Researcher: The target is a carrier domain-containing protein: MAAQELITLQDIVRALRAAAGAGDGADLDGDVADVTFGELGYDSIAVLETIGALEREYGFSLGDEAVQEAQTPGQLLRLVAEATGSVAGLAA

The starting nanobody, numbered sequentially along its chain, is: QVQLQESGGGLVQPGGSLRLSCAASGFTFSDYQMSWVRQAPGEGREWVSSISQSGGRTYYADSVKGRFTIARDNVKNTLYLLMDSLKSDDTAVYYCARLDFEGNSYYYSYWGQGTQVTVSS

The predicted pose of the binder on its target:
Amino acid sequence: MAAQELITLQDIVRALRAAAGAGDGADLDGDVADVTFGELGYDSIAVLETIGALEREYGFSLGDEAVQEAQTPGQLLRLVAEATGSVAGLAA
Amino acid sequence: QVQLQESGGGLVQPGGSLRLSCAASGFTFSDYQMSWVRQAPGEGREWVSSISQSGGRTYYADSVKGRFTIARDNVKNTLYLLMDSLKSDDTAVYYCARLDFEGNSYYYSYWGQGTQVTVSS
């Protein structure tokens, strides 16, 4: 595993699939970065479960304000990058 | 064009304090979250701290938590790092960096030239 793992949009998507289950009808195979969780079929509880799973897996904690602001997978990724420094190009 | 210029580094004794500044120009500063990243001699870059666009969210690496404070002034287009209780392990070049999104990840597209912080007994 990479020493400081890069967290990507695909990691967000993987966590979403795990939280909502495969049969939810959501199309997570496309470019979903700017699609709201509501448009993807996720309610606020499923989003909280997704965030919690990511927090446990990667060892970070988002504040309540950041959780409330994340309305798309891309916005969530941005907040995670903000909180962890897990960004591409950091390694020298 | 985007410019970031760090200042405020220097030589300090352990336990000392410094305030770093980063002057930003060439973009709408308040639209971007910003980070401090440091690089010690012979090592890779290490994320230090991030701050949201408005300054309402701040985050710190465990190694600096409780000792460093990130802040921004969106009127003056300036990013700050207030460094207290400095230790020899904090010796590094400190960069401010703008966080950008492309493809499926975030990366630092623009960096300053860096400012040297040396903590020496």

Modeller: All structures and binding outcomes here are computed, not measured.

Researcher: Would the nanobody bind better or worse after F101T/Y108V?

Modeller: Far worse, by prediction. In the starting CDR3 loop, F101 rests against target A33 and L77, and Y108 against target V87 and L90. The variant has no reliable bound arrangement. Shrinking both rings probably removes useful hydrophobic contact, though their effects cannot be separated. The starting design remains the current lead.

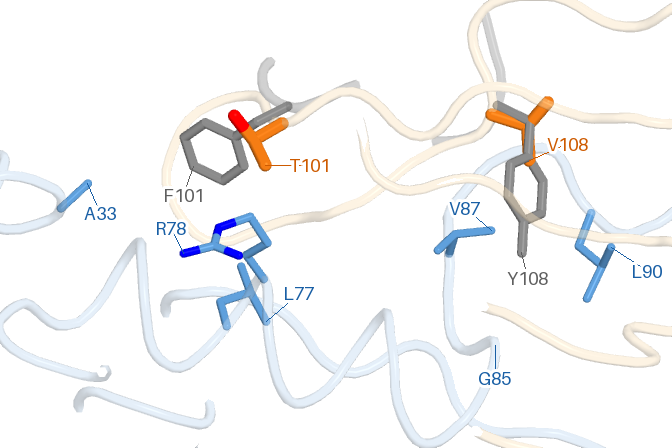
F101T/Y108V is overlaid on the earlier pose, with old side chains gray, new ones orange, and target residues including A33, L77, V87 and L90 blue. These views use one predicted model apiece and draw its polar contacts as dashes; the description keeps to bonds found in a majority of the models.

Researcher: How does S50M/R57S fare against the current lead?

Modeller: It is predicted to fare much worse. In CDR2, S50 hydrogen-bonds to the backbone of target E82, while R57 forms salt bridges with target E69 and E82. The variant cannot be placed with confidence. Crowding by methionine, loss of the positive charge, or both could be responsible.

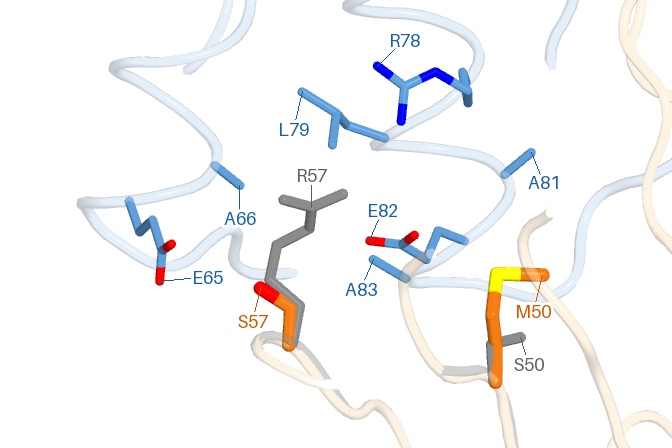
S50M/R57S is overlaid on the earlier pose near target A66, R78, L79 and E82.

Researcher: Rate L99D as positive, negative or null for affinity.

Modeller: Strongly negative, in the predictions. L99 in CDR3 touches target V87, and with aspartate no convincing complex emerges. Burying a charge in a nonpolar contact means stripping away its water, which may be the penalty here.

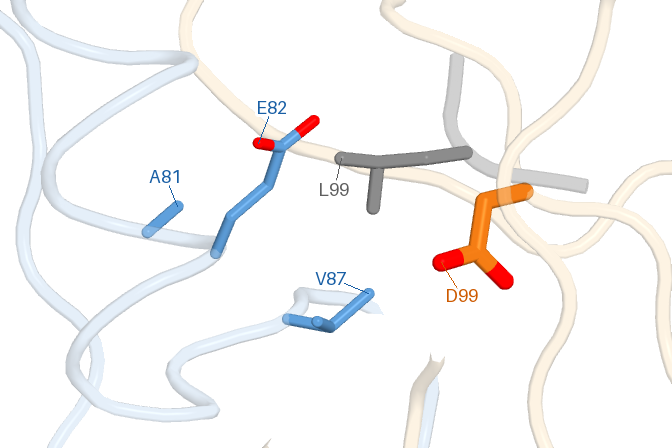
L99D is shown with target A81, E82 and V87.

Researcher: Does N104H/Y106W bring about stronger binding?

Modeller: No, predicted binding weakens sharply. In CDR3, N104 pairs its backbone with target L9. Y106 does likewise with target A88, and also lies against target L77, R78, A81 and V87. The variant's placement is uncertain. The larger side chains may not fit where the backbones come so close, but neither is tested alone.

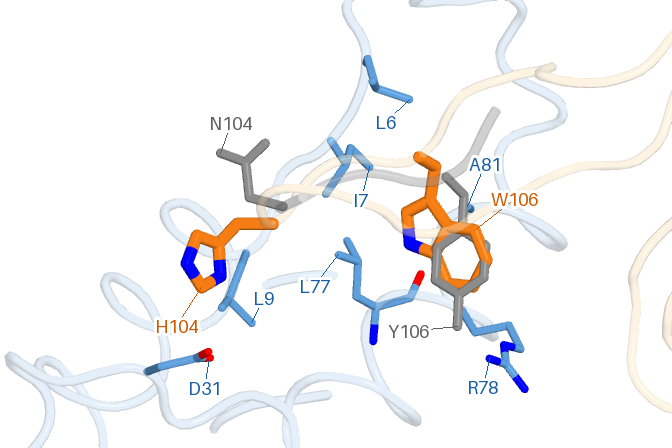
N104H/Y106W is shown with target L9, L77, R78 and A81.

Researcher: Would Y107R disrupt binding?

Modeller: No, it is predicted to enhance binding, and the variant becomes the current lead. This CDR3 position touches target A88 with either side chain. The gains appear elsewhere: binder R45 meets target A92, binder S105 meets target L6, and binder Y108 forms a backbone hydrogen bond with target A88. Arginine shows no salt bridge, so it may help indirectly, by letting the loop settle against the target's C-terminal tail.

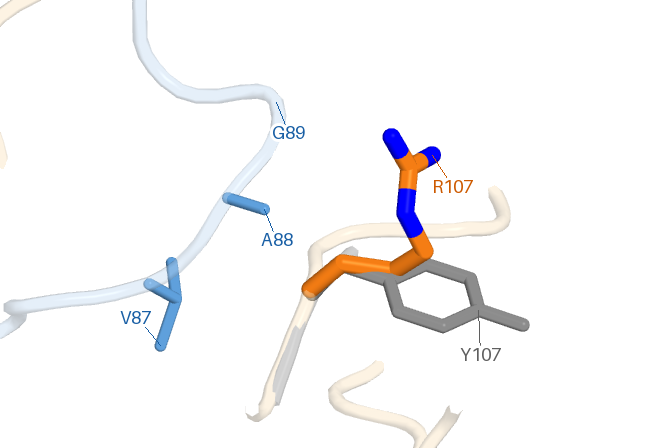
Y107R is shown with target V87, A88 and G89.

Researcher: Does Y106K improve recognition of the target?

Modeller: No, modelled recognition worsens greatly. In the current lead, this CDR3 tyrosine covers L77, R78 and A81 on a target helix, whereas lysine yields no dependable binding geometry. A flexible chain probably cannot replace the broad ring, and its charge may be unwelcome beside target R78.

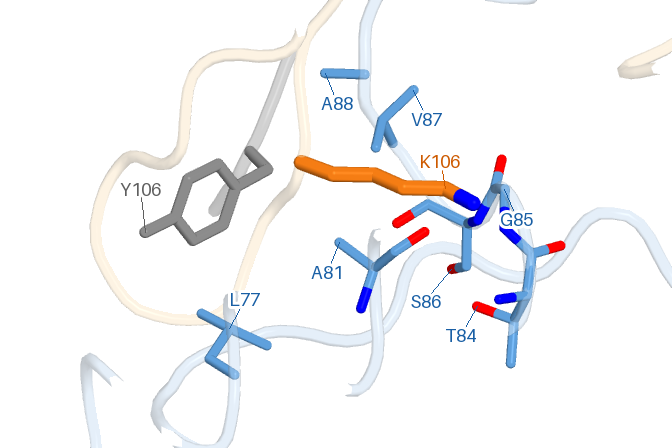
Y106K is overlaid on the earlier pose near target L77, A81, V87 and A88.

Researcher: Would binding be better or worse after S50K?

Modeller: Much worse, according to the prediction. The small CDR2 serine sits against target E82 and bonds to its backbone. Lysine might seem a natural partner for glutamate, yet the variant finds no clear position on the target. I infer that there is too little room for a long side chain, which also fits the trial containing S50M.

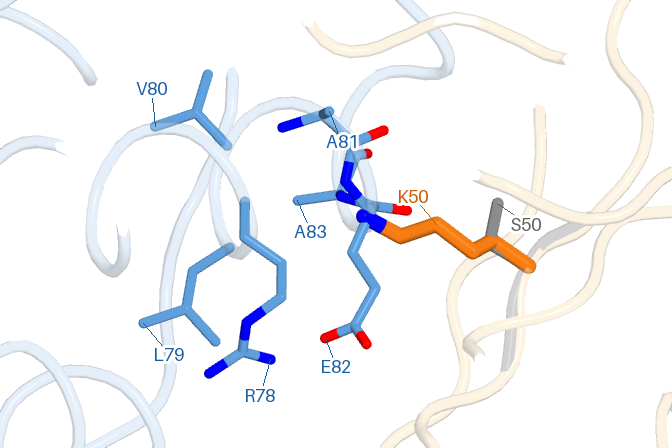
S50K is overlaid on the earlier pose near target A81, E82 and A83.

Researcher: How does R57E compare with the current lead?

Modeller: Its predicted binding is far poorer. R57 in CDR2 touches target A66 and bridges target E69 and E82, despite lying near the positive target R78. Reversing its charge leaves no trustworthy complex, probably because attraction to the two glutamates turns into repulsion.

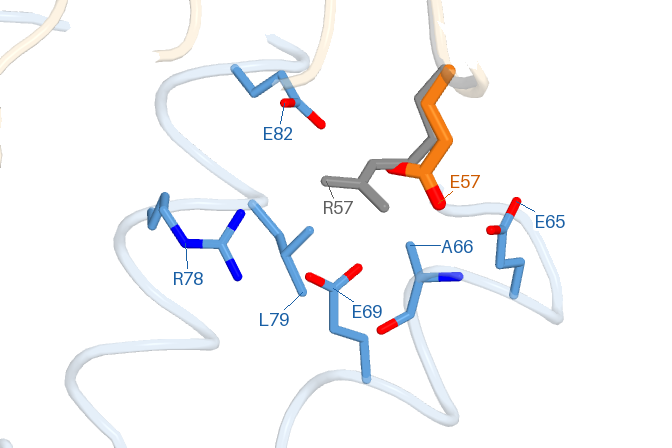
R57E is overlaid on the earlier pose near target A66, E69, R78 and E82.

Researcher: Is Q53D/S105A positive, negative or null for affinity?

Modeller: Positive, as modelled, and both substitutions join Y107R in the current lead. Q53 in CDR2 only grazes target R78 and E82, whereas aspartate forms a salt bridge with that arginine. In CDR3, alanine keeps serine's contact with target L6, and the neighbouring binder N104 gains one with target T8. The salt bridge is a plausible explanation, but this trial does not isolate it.

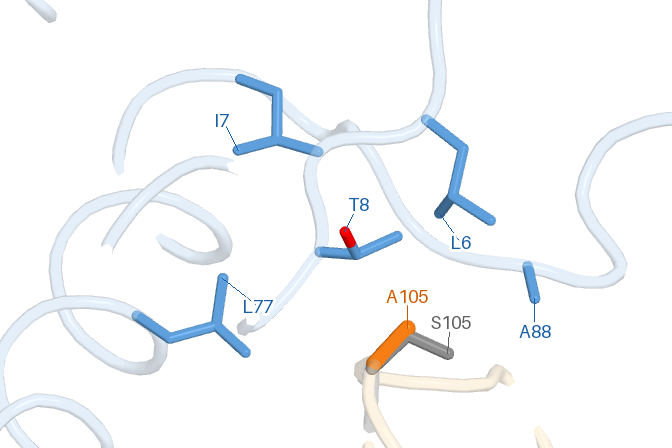
S105A is shown with target L6, I7 and T8.

Researcher: Does D53E/Y108F give stronger binding than the current lead?

Modeller: No, binding is expected to weaken. The longer CDR2 glutamate keeps the bridge to target R78 but brings its negative charge near target E82. In CDR3, phenylalanine preserves the contacts with target V87, A88 and L90. Binder Q33 even gains hydrogen bonds to target R78 and E82, and binder L99 reaches target A81. Repulsion may outweigh those gains, although the missing tyrosine hydroxyl could also matter.

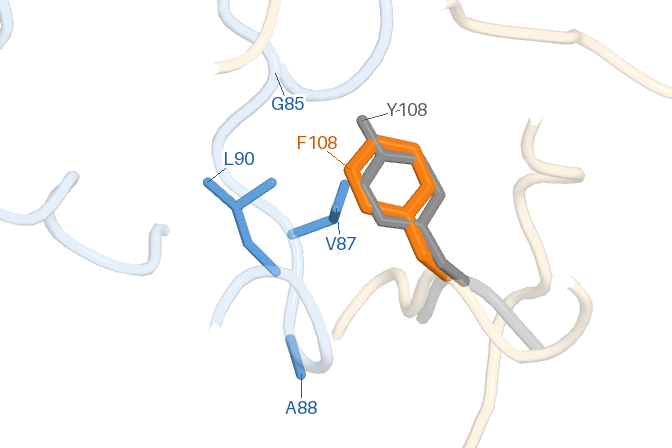
Y108F is shown with target G85, V87, A88 and L90.

Researcher: Would Q33F/R107Y disrupt binding?

Modeller: Yes, severe disruption is predicted. In CDR1, phenylalanine keeps glutamine's contact with target E82 and adds target R78, while binder position 107 still touches target A88. However, binder N104 and A105 lose target T8 and L6, respectively. Undoing the favorable Y107R probably contributes, and a bulky ring at 33 may also shift the nanobody, but their shares are unknown.

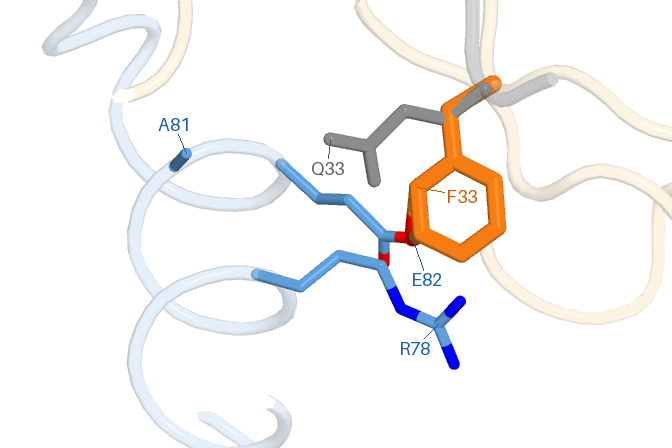
Q33F is shown with target R78, A81 and E82.

Researcher: Does R57H confer improved recognition?

Modeller: No, computed recognition worsens. The CDR2 histidine touches target E65, A66 and E69 and hydrogen-bonds to the last. Gone are arginine's salt bridges to target E69 and E82 and its contact with target L79. A shorter, mostly neutral side chain seems only a partial substitute at this acidic patch.

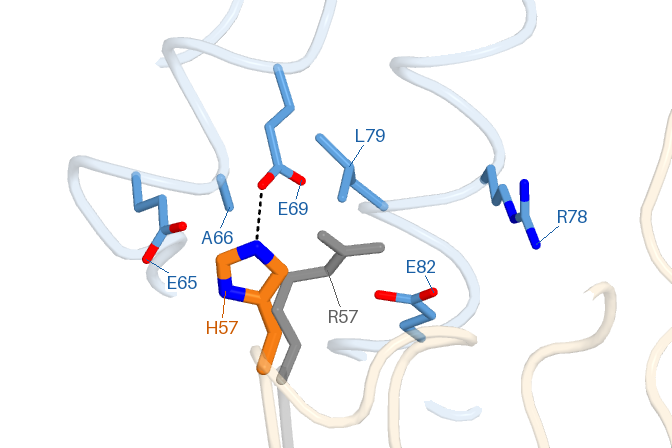
R57H is shown with target E65, A66, E69 and E82.

Researcher: Would the nanobody bind better or worse with Y108T?

Modeller: Worse, the prediction suggests. This CDR3 position keeps its backbone hydrogen bond with target A88 but no longer reaches target V87 and L90. The ring's hydrophobic contact therefore appears to add something beyond backbone pairing.

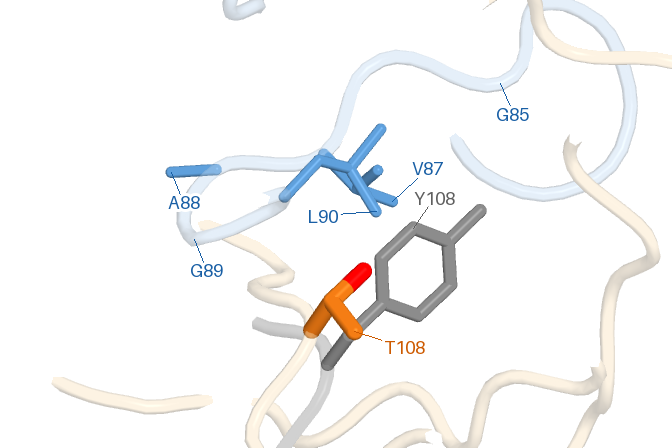
Y108T is shown with target V87, A88 and L90.

Researcher: How does Y59F fare compared with the current lead?

Modeller: About equally in predicted binding, so it is not carried forward. Either ring at this CDR2 position lies against target E82 and A83, which suggests that the hydroxyl contributes little. Binder A105 gains a contact with target T8, without evident benefit.

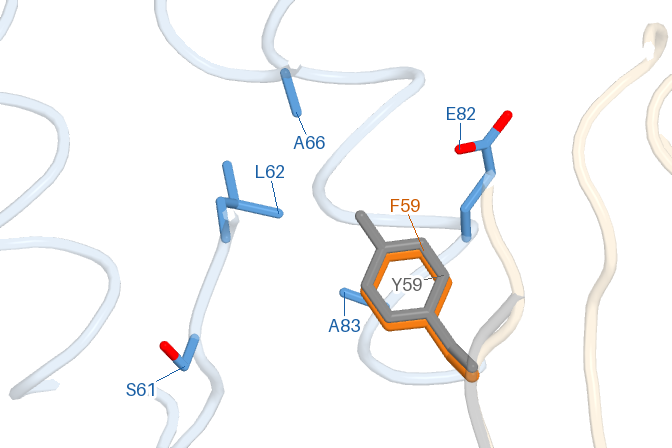
Y59F is shown with target A66, E82 and A83.

Researcher: Rate S52T as positive, negative or null for affinity.

Modeller: Strongly negative, as computed. S52 in CDR2 only brushes target E82, yet threonine leaves the binding mode unresolved. The contacts do not explain so large an effect from one added methyl group.

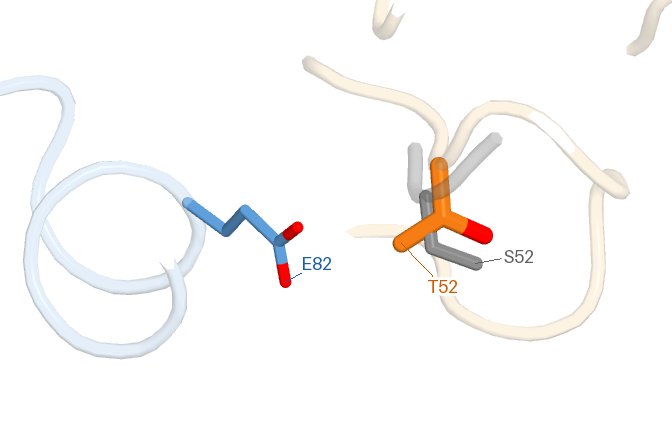
S52T is shown with target E82.

Researcher: Does Q33V bring about stronger binding?

Modeller: Yes, stronger binding is predicted, and the substitution is kept. Valine in CDR1 touches target E82, as glutamine does. Elsewhere, binder R45 gains a hydrogen bond to the backbone of target L90, binder L99 meets target A81, and binder A105 meets target T8. Meanwhile, binder S50 loses its contact and hydrogen bond with target E82, and binder R57 leaves target L79. A compact side chain may let the whole nanobody seat more favorably.

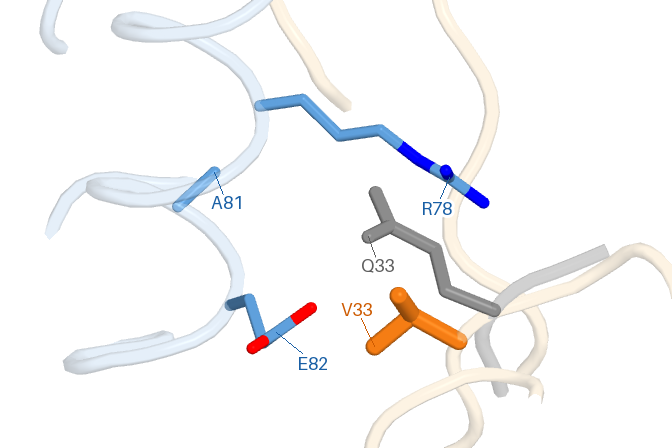
Q33V is shown with target R78, A81 and E82.

Researcher: Which design ranks best overall?

Modeller: The one carrying Q33V/Q53D/S105A/Y107R, which has a confidently modelled interface and is predicted to bind far better than the start: QVQLQESGGGLVQPGGSLRLSCAASGFTFSDYVMSWVRQAPGEGREWVSSISDSGGRTYYADSVKGRFTIARDNVKNTLYLLMDSLKSDDTAVYYCARLDFEGNAYRYSYWGQGTQVTVSS

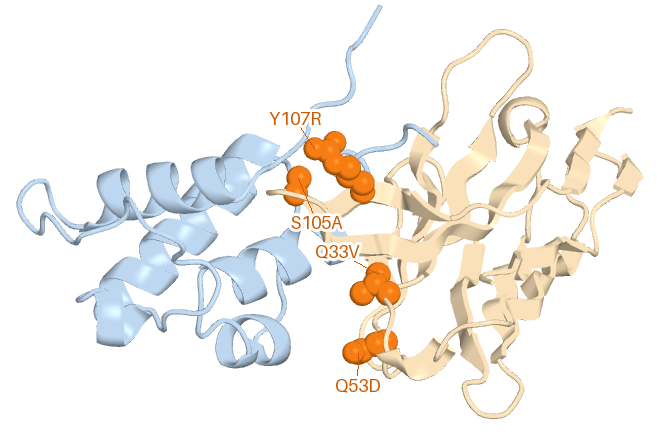
The whole final complex shows the target in pale blue and the binder in pale orange, with the Q33V/Q53D/S105A/Y107R side chains as orange spheres.

Researcher: What does this target want from a binder?

Modeller: The predictions favor complementary charges along the target's helices. Binder R57 pairs with target E69 and E82, and binder D53 with target R78, although D53 is supported only together with A105. Around target E82, they favor a compact valine at binder position 33 and accept either tyrosine or phenylalanine at 59.

In CDR3, they favor leucine at 99 against target A81, tyrosine at 106 across target L77, R78 and A81, and a ring at 108 against the tail around target L90. Arginine is preferred to tyrosine at binder position 107. In the final model, the backbones of binder Y106 and Y108 pair with target G89 rather than A88, while binder N104 and A105 hold the target between L6 and Q10. The nanobody's framework takes part too, with V37, R45 and W111 around target L90, and W47 against target A83 to G85.

On the binder, the predictions argue against removing or reversing the charge at 57, placing aspartate at 99 or lysine at 106, shrinking the ring at 108, and enlarging the serines at 50 and 52.